The target is molybdopterin converting factor from Actinomycetes, or possibly one domain of it.

Target sequence: MRYWAAAKAAAGRHEETFTASTLSDLLEQVRQKYEGNAAMLAVLARSSFLVNATPVGVRPHHEVVLEPGWIVEVLPPFAGG

Starting binder sequence: GTITINAEVSSDWSRRDILYYAWFKFLRKAKRLGVVILDPEPSAAPRRVREYRLRGLRATVIFNTDN

Folding the sequences together gives this model.
């Protein structure tokens, strides 16, 4: 996981490592780690994701398979764009 | 100066998805060309866009390289 903008601020770190087989599994582990951090959970709920530099788009998260060494970027909505 | 990113995109990507896809390509291309980008935060992407074109599934995004 690599965190940007409001996600980086809420997590208190730019990146961290998890072991997960799907994006759904990864995000559940993140939500469990940050349980009680309302700001982080709110940011995650409204963020979009890039998996290995490719947008997830409308794909269901359980269908997004992760490979070792891949980076998931967490991108909160920003003004403009 | 400017750097131009041409990318093939997917029809299920939002405009924001396309912008961030292009942003990370821009950072890699700038590094390859020896152009220094002081702020790599993706939130900077909207400020640097000079032109955004989408023709079918081909996107062209021109980023300003000034710091």
């Amino acid at each position: 996981m690599r965190y940007w903008a409001a996600a980086k601020a809420a997590a208190g770190r730019h990146e961290e490592t998890f072991t997960a087989s799907t994006l759904s599994d990864l995000l559940e582990q993140v939500r469990q780690k940050y349980e009680g951090n309302a700001a982080m959970l709110a940011v995650l709920a409204r963020s979009s994701f890039l998996v290995n530099a490719t947008p997830v788009g409308v794909r269901p998260h359980h269908e997004v398979v992760l490979e070792p060494g891949w980076i998931v970027e967490v991108l909160p909505p920003f003004a403009g764009g | 100066g400017t750097i131009t990113i041409n990318a093939e995109v997917s029809s299920d990507w939002s405009r924001r998805d396309i912008l961030y896809y292009a942003w990370f390509k821009f950072l890699r291309k700038a590094k390859r060309l020896g152009v220094v980008i002081l702020d790599p935060e993706p939130s900077a992407a909207p400020r640097r866009v000079r032109e955004y074109r989408l023709r079918g599934l081909r996107a062209t995004v021109i980023f300003n390289t000034d710091n």

Every structure and effect on binding here is a model's prediction, presumably a reasonable guess, but not a measurement.

## Trial 1: positions 17, 28 and 42

We begin by changing the binder's Asp17 to His, Arg28 to Phe and Pro42 to Leu. Predicted affinity falls relative to the starting design, which remains the parent, our best so far. In the parent, Asp17 on the first helix rests against target Pro55, Arg28 grazes target Ala53, and Pro42 on the second helix meets target Trp4 and Leu75. The variant has no reliable pose, so we cannot say which contact suffers.

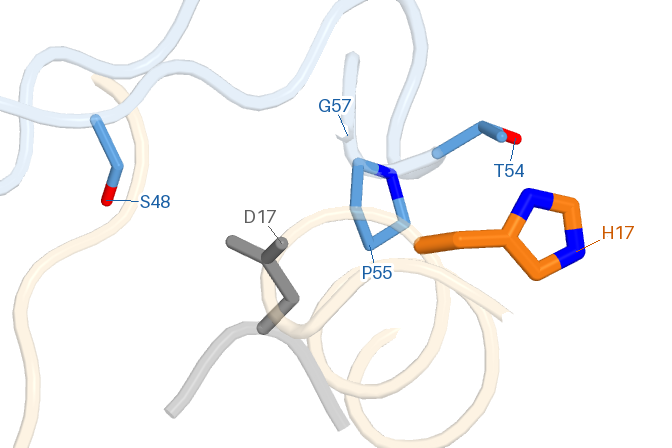
Asp17 to His, overlaid on the parent's pose near target Thr54 and Pro55, with the old side chain gray, the new one orange and target residues blue. Dashes in these pictures mark polar contacts in a single prediction; the text counts only contacts that most of the models share.

## Trial 2: positions 41, 42 and 45

Next come Glu41 to Asp, Pro42 to His and Ala45 to Ile. The modelled interaction gets stronger, and this becomes the parent.

His42 keeps proline's contacts with target Trp4 and Leu75, reaches Phe78, and hydrogen-bonds to the backbone of Pro76, something proline cannot offer. In the neighboring loop, the shorter Asp41 loses the salt bridge to target Lys8 but stays against Trp4 and keeps the hydrogen bond to the Ala5 backbone. Ile45 makes no steady contact. The new hydrogen bond is an attractive explanation, though the mutations share the credit.

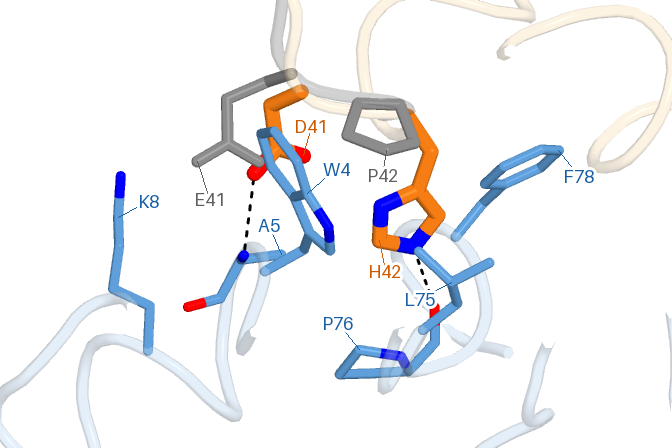
Pro42 to His and Glu41 to Asp, with target Trp4, Ala5, Lys8, Leu75, Pro76 and Phe78.

## Trial 3: positions 16, 21 and 46

Now take Arg16 to Ile, Tyr21 to Phe and Pro46 to Ile. By the model, this variant is far less likely to bind, and we set it aside. Arg16 only brushes the target in the parent, while Tyr21 lies on target Ala53 and Pro55, and Pro46 on target Phe78. Losing the tyrosine's hydroxyl or the proline's rigidity could matter, but no dependable pose emerges to tell us.

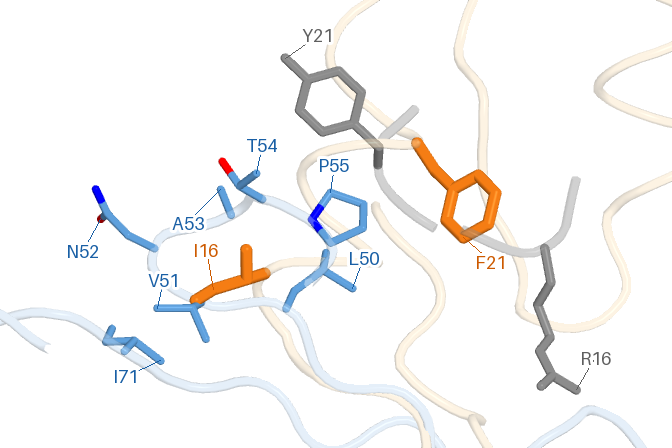
Tyr21 to Phe and Arg16 to Ile, overlaid on the parent's pose, with target Leu50, Ala53 and Pro55.

## Trial 4: position 20

Here we have a single mutation, Tyr20 to Asn. Predicted affinity rises, giving us a new parent.

The tyrosine lay across target Ser48, Leu50 and Leu75. Asparagine gives up Leu50, keeps Leu75 and hydrogen-bonds to Ser48. Nearby on the binder's first helix, Arg16 settles against target Pro77 and Phe78, and Leu19 also reaches Phe78. So a large aromatic is not automatically the best choice: a smaller residue may let its neighbors seat better.

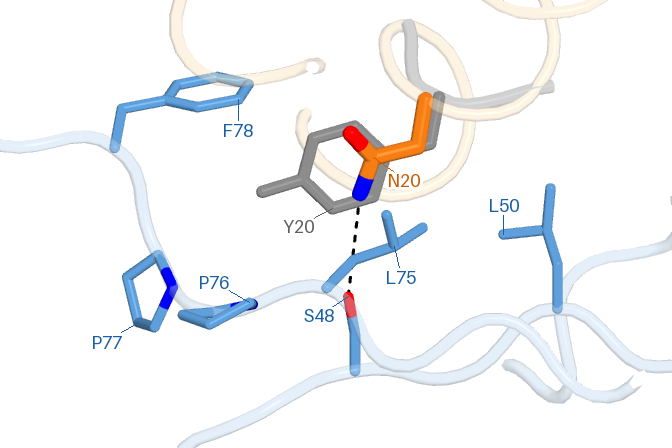
Tyr20 to Asn, with target Ser48, Leu50, Leu75 and Phe78.

## Trial 5: positions 16, 62 and 66

We change Arg16 to Phe, Ile62 to Thr and Asp66 to Asn. The model makes binding more likely, and all three are carried forward.

Arginine touched target Pro77 and Phe78; the phenyl ring keeps these and adds Ser48, Leu75 and Pro76. That mostly nonpolar patch should suit a flat, hydrophobic side chain. Positions 62 and 66 stay off the interface, so Phe16 is the likely contributor, although it is not tested alone. Notice that the binder's Asn20 loses its hydrogen bond to target Ser48, so the gain does not depend on that bond.

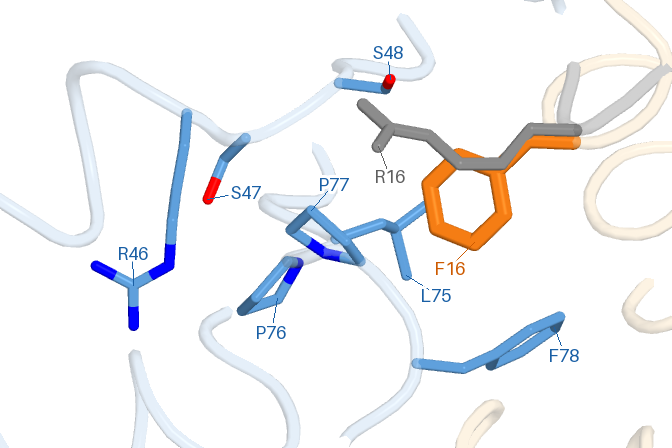
Arg16 to Phe, with target Ser48, Leu75, Pro76, Pro77 and Phe78.

## Trial 6: positions 16, 41 and 43

What about Phe16 to Lys, Asp41 to Pro and Ser43 to Asp? The modelled interaction gets much weaker, and the parent stays. Of the patch the ring covered, Lys16 touches only target Phe78. Pro41 remains against target Trp4 but loses Ala5 and the hydrogen bond to its backbone, while Asp43 has no lasting contact. Both nonpolar packing and a polar anchor are lost, and either could explain the drop.

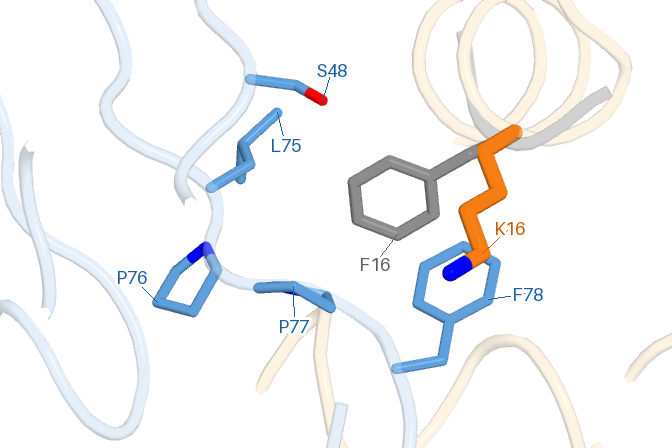
Phe16 to Lys, with target Ser48, Leu75, Pro76, Pro77 and Phe78.

## Trial 7: positions 17, 20 and 41

This trial combines Asp17 to Ile, Asn20 to Tyr and Asp41 to Val. Predicted affinity falls sharply, and we keep none of them. The model cannot place the variant with confidence. The mutations replace the aspartate beside target Pro55, return a bulky ring to the site by target Leu75, and remove the carboxylate near target Ala5. Tyr20 has already proved less favorable than Asn, but its share here is unknown.

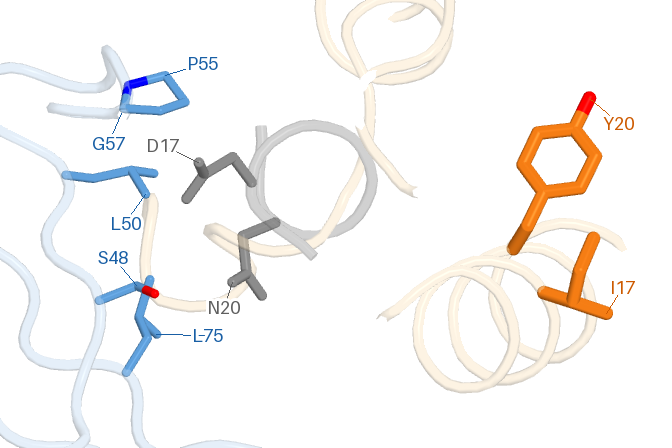
Asp17 to Ile and Asn20 to Tyr, overlaid on the parent's pose, with target Ser48, Leu50, Pro55 and Leu75.

## Trial 8: positions 21, 24 and 46

Consider Tyr21 to Phe, Phe24 to Trp and Pro46 to Asp. Binding becomes far less likely in the model, so the parent stands.

Phe24, on the binder's first helix, sits among target Trp4, Leu50, Glu73 and Leu75. Tryptophan, though larger, loses Leu75, and the binder's Pro40 and His42 come away from target Trp4, perhaps because the bigger ring fits poorly. Phe21 keeps target Pro55 but loses Ala53, and Asp46 puts a charge against the nonpolar target Phe78.

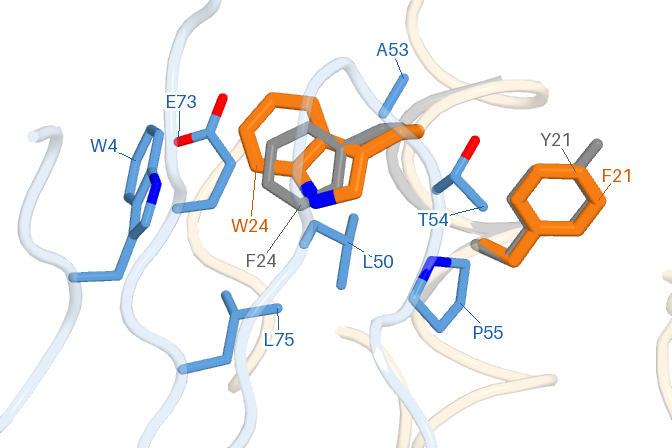
Phe24 to Trp and Tyr21 to Phe, with target Trp4, Leu50, Ala53, Pro55, Glu73 and Leu75.

## Trial 9: position 38

Now we try Leu38 to Lys. Predicted affinity is essentially unchanged, and we stay with the parent. Neither side chain at this loop position makes steady contact with the target, which probably explains why exchanging a hydrophobic residue for a charged one matters so little.

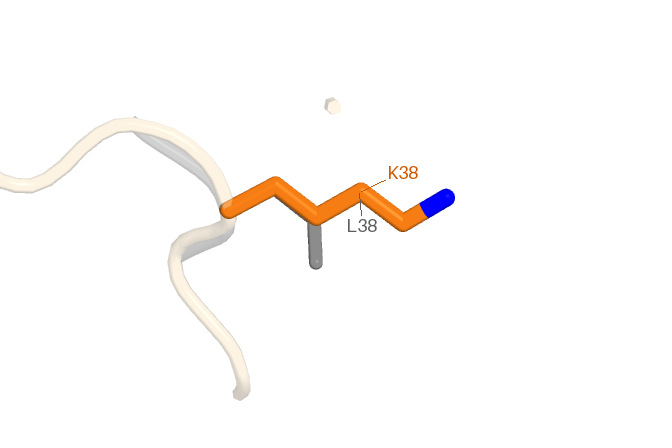
Leu38 to Lys, with no target residue near enough to draw.

## Trial 10: position 17

The mutation here is Asp17 to Asn. The modelled interaction weakens greatly, and we keep the aspartate. Asp17 simply rests against target Pro55 in the parent, yet the similarly sized amide leaves no trustworthy pose. Since the His17 and Ile17 variants also fared badly, the negative charge may matter, although the contacts do not show why.

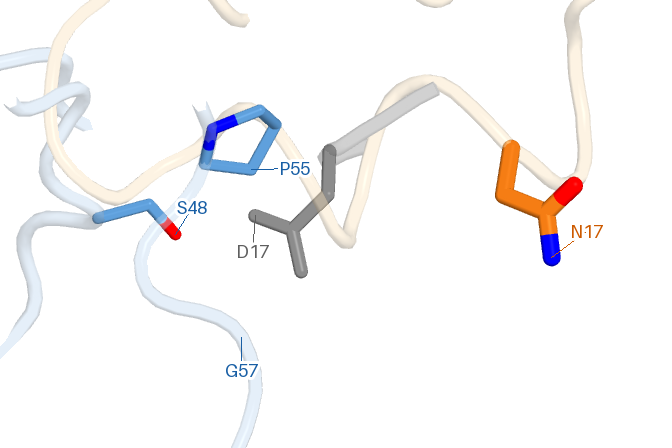
Asp17 to Asn, overlaid on the parent's pose, with target Ser48, Pro55 and Gly57.

## Trial 11: positions 12, 13 and 41

We turn to Asp12 to Ile, Trp13 to Leu and Asp41 to Val. Predicted affinity drops steeply, and the variant is discarded. In the parent, the loop before the first helix holds one edge of the interface: Asp12 lies against target Val58 with a hydrogen bond between their backbones, and Trp13 covers target Thr54 and Pro55. Leucine offers less surface, and Val41 lacks the carboxylate near target Ala5, but the pose is too uncertain to separate these effects.

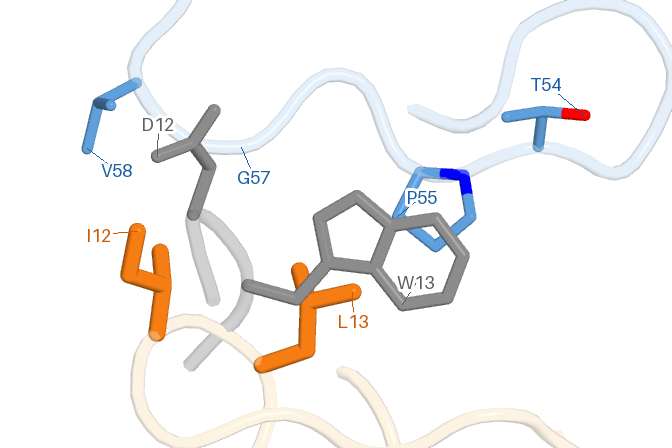
Trp13 to Leu and Asp12 to Ile, with target Thr54, Pro55, Gly57 and Val58.

## Trial 12: positions 24, 40 and 41

Next are Phe24 to Met, Pro40 to Glu and Asp41 to Val. The variant is much less likely to bind, by the model, and is not kept.

Met24 holds only target Leu50, losing Trp4, Glu73 and Leu75. Glu40 merely skims target Trp4, where proline sat against it, and the binder's His42 loses that contact too. Val41 keeps Trp4 but has no hydrogen bond to target Ala5. Together, these changes appear to loosen the grip around the target's tryptophan.

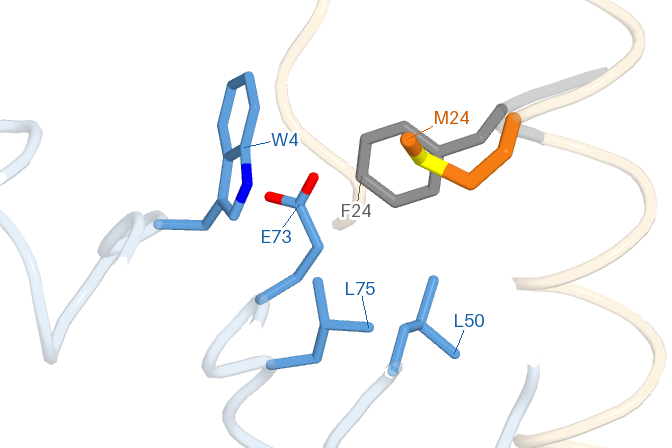
Phe24 to Met, with target Trp4, Leu50, Glu73 and Leu75.

## Trial 13: positions 12, 41 and 46

Take Asp12 to Glu, Asp41 to Met and Pro46 to Met. We see a large fall in predicted affinity and retain the parent. Glu12 preserves the charge beside target Val58 but is longer. The methionines replace the hydrogen-bonding residue at target Ala5 and the rigid ring at target Phe78. With no convincing pose, we cannot blame any one of them.

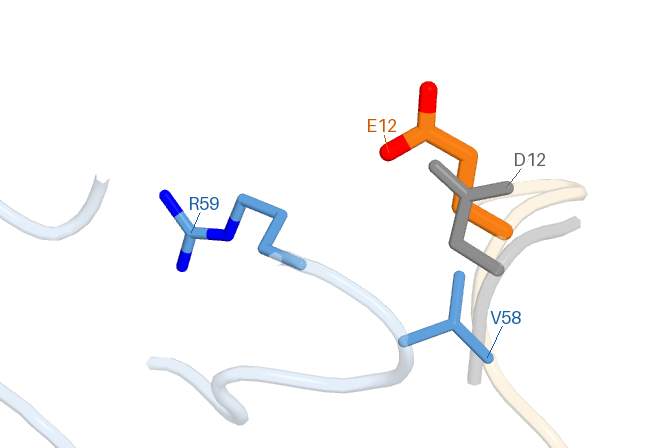
Asp12 to Glu, with target Val58 and Arg59.

## Trial 14: positions 24, 43 and 46

Here we make Phe24 to Leu, Ser43 to Ala and Pro46 to Ala. The modelled interaction is far weaker, so the parent carries on. Again the model settles on no clear pose. Ser43 hardly meets the target in the parent, so suspicion falls more naturally on the lost rings: Phe24 by target Trp4 and Leu50, and Pro46 by target Phe78.

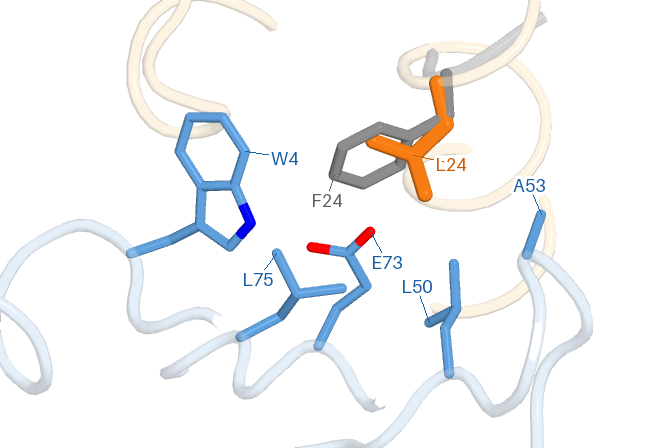
Phe24 to Leu, with target Trp4, Leu50, Glu73 and Leu75.

## Trial 15: position 46

Now we make Pro46 to Leu on its own. The model rates binding far less likely, and proline stays.

Leucine still touches target Phe78, and the binder's Leu19 and His42 join it there. Farther away, though, Phe16 loses target Leu75, Pro40 loses target Trp4, and Asp41 no longer nestles against target Ala5. Proline may therefore shape the second helix in a way that positions the wider interface. That would fit the poor showing of the Ile, Asp, Met and Ala variants here.

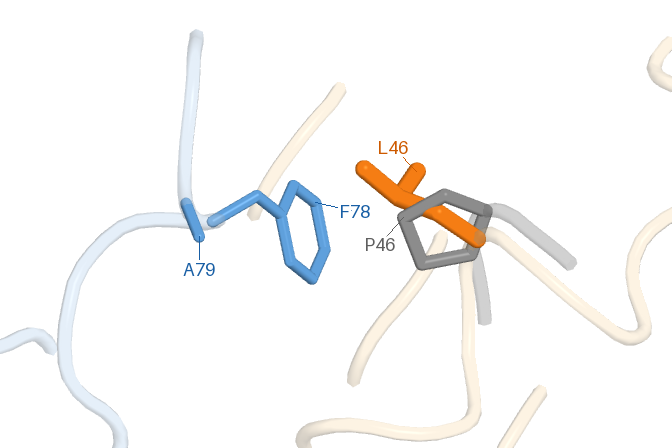
Pro46 to Leu, with target Phe78 and Ala79.

## Trial 16: positions 43, 44 and 51

We try Ser43 to Ala, Ala44 to Asn and Glu51 to Arg. Predicted affinity rises, and this is the new parent. Like the serine before it, Ala43 only brushes target Ala5 and Phe78. Position 44 on the second helix and position 51 on a strand make no steady contact, before or after. The contacts do not explain this gain; an effect on the binder's own fold or charge is possible.

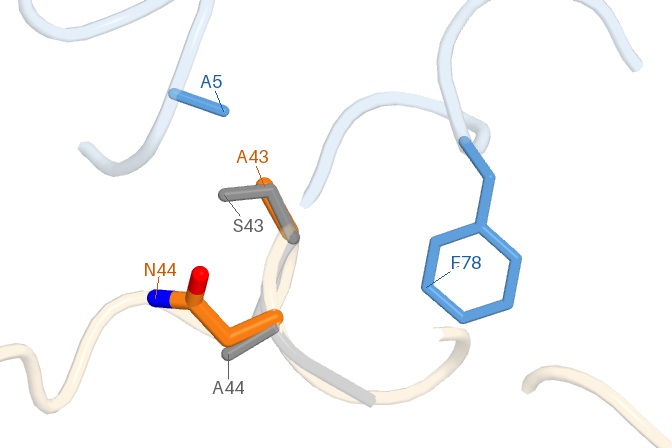
Ser43 to Ala and Ala44 to Asn, with target Ala5 and Phe78.

## Trial 17: positions 24, 45 and 46

Consider Phe24 to Leu, Ile45 to Met and Pro46 to Ile. The modelled interaction becomes much weaker, and we leave these behind. Leu24 keeps target Leu50 and Glu73 but misses Trp4 and Leu75. Ile45 touches target Phe78 in this parent, as does Pro46, and both replacements preserve that contact. However, the binder's Phe16 slips off target Ser48, Leu75 and Pro76, suggesting that the disturbance spreads along the first helix.

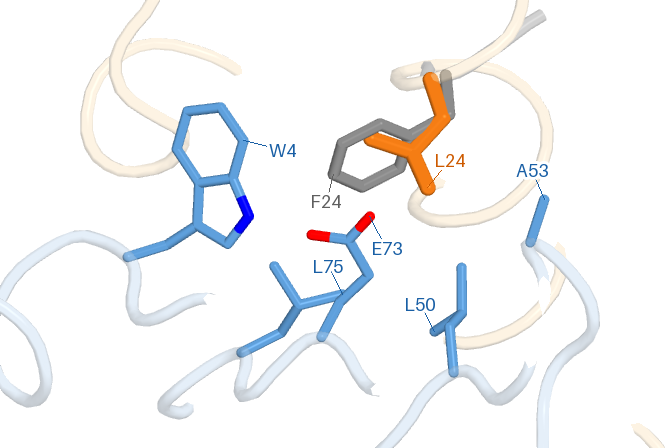
Phe24 to Leu, with target Trp4, Leu50, Glu73 and Leu75.

## Trial 18: positions 24, 42 and 55

This trial brings Phe24 to Ile, His42 to Pro and Arg55 to Lys. Predicted affinity falls a long way, and the parent is unchanged. Ile24 retains only target Leu50, so, like methionine and leucine, it seems unable to span the phenyl ring's site. Pro42 still meets target Trp4 and Leu75 but forfeits the hydrogen bond to the Pro76 backbone. The binder's position 55 has no steady contact either way.

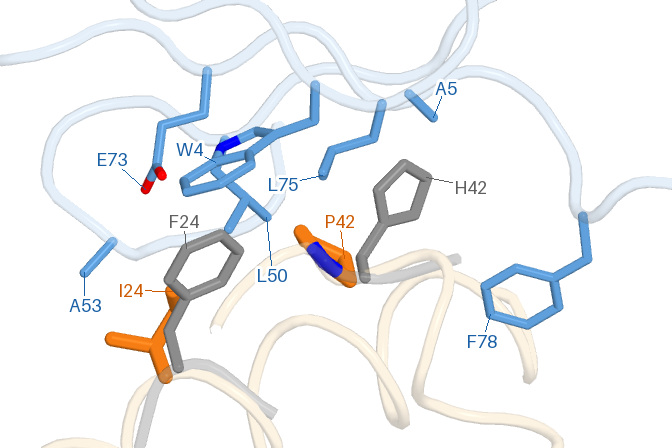
His42 to Pro and Phe24 to Ile, with target Trp4, Leu50, Leu75 and Phe78.

## The resulting design and its interface

The best design is the one from trial 16, which also carries the mutations from trials 2, 4 and 5. Its predicted affinity is far above that of the start, and its interface is modelled with confidence.

Final binder sequence: GTITINAEVSSDWSRFDILNYAWFKFLRKAKRLGVVILDPDHANIPRRVRRYRLRGLRATVTFNTNN

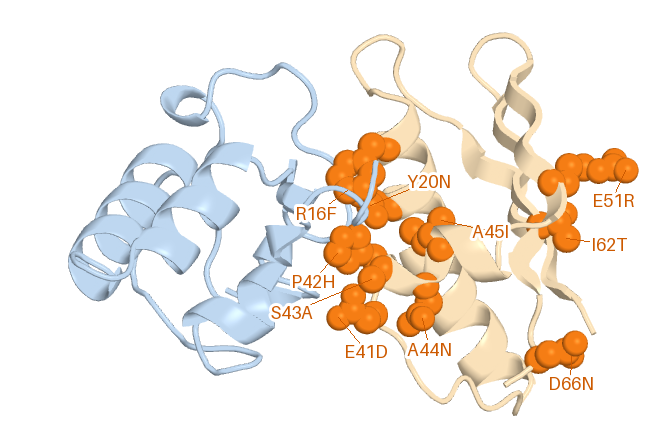
The final complex, with the target pale blue, the binder pale orange and side chains that differ from the start as orange spheres.

So what does this target want? On the binder's first helix, the predictions favor Phe16 over the target's Leu75 to Phe78 stretch, a small Asn20 beside it, and Phe24 among target Trp4, Leu50, Glu73 and Leu75. Around target Pro55, they favor keeping Trp13, Asp17 and Tyr21, with Asp12 against target Val58.

In and just before the second helix, they favor Pro40 against target Trp4, and polar side chains that can reach the target's backbone: His42 bonds to Pro76, and Asp41 to Ala5, with a salt bridge to Lys8 also present in the final model. Ile45 and the rigid Pro46 lie against target Phe78.

The clearest predicted costs, each seen with a single mutation, come from tyrosine at 20, neutralizing Asp17 and replacing Pro46. The predictions also discourage tryptophan or nonaromatic side chains at 24, nonaromatic ones at 16 and nonpolar ones at 41, though that evidence comes from combined mutations.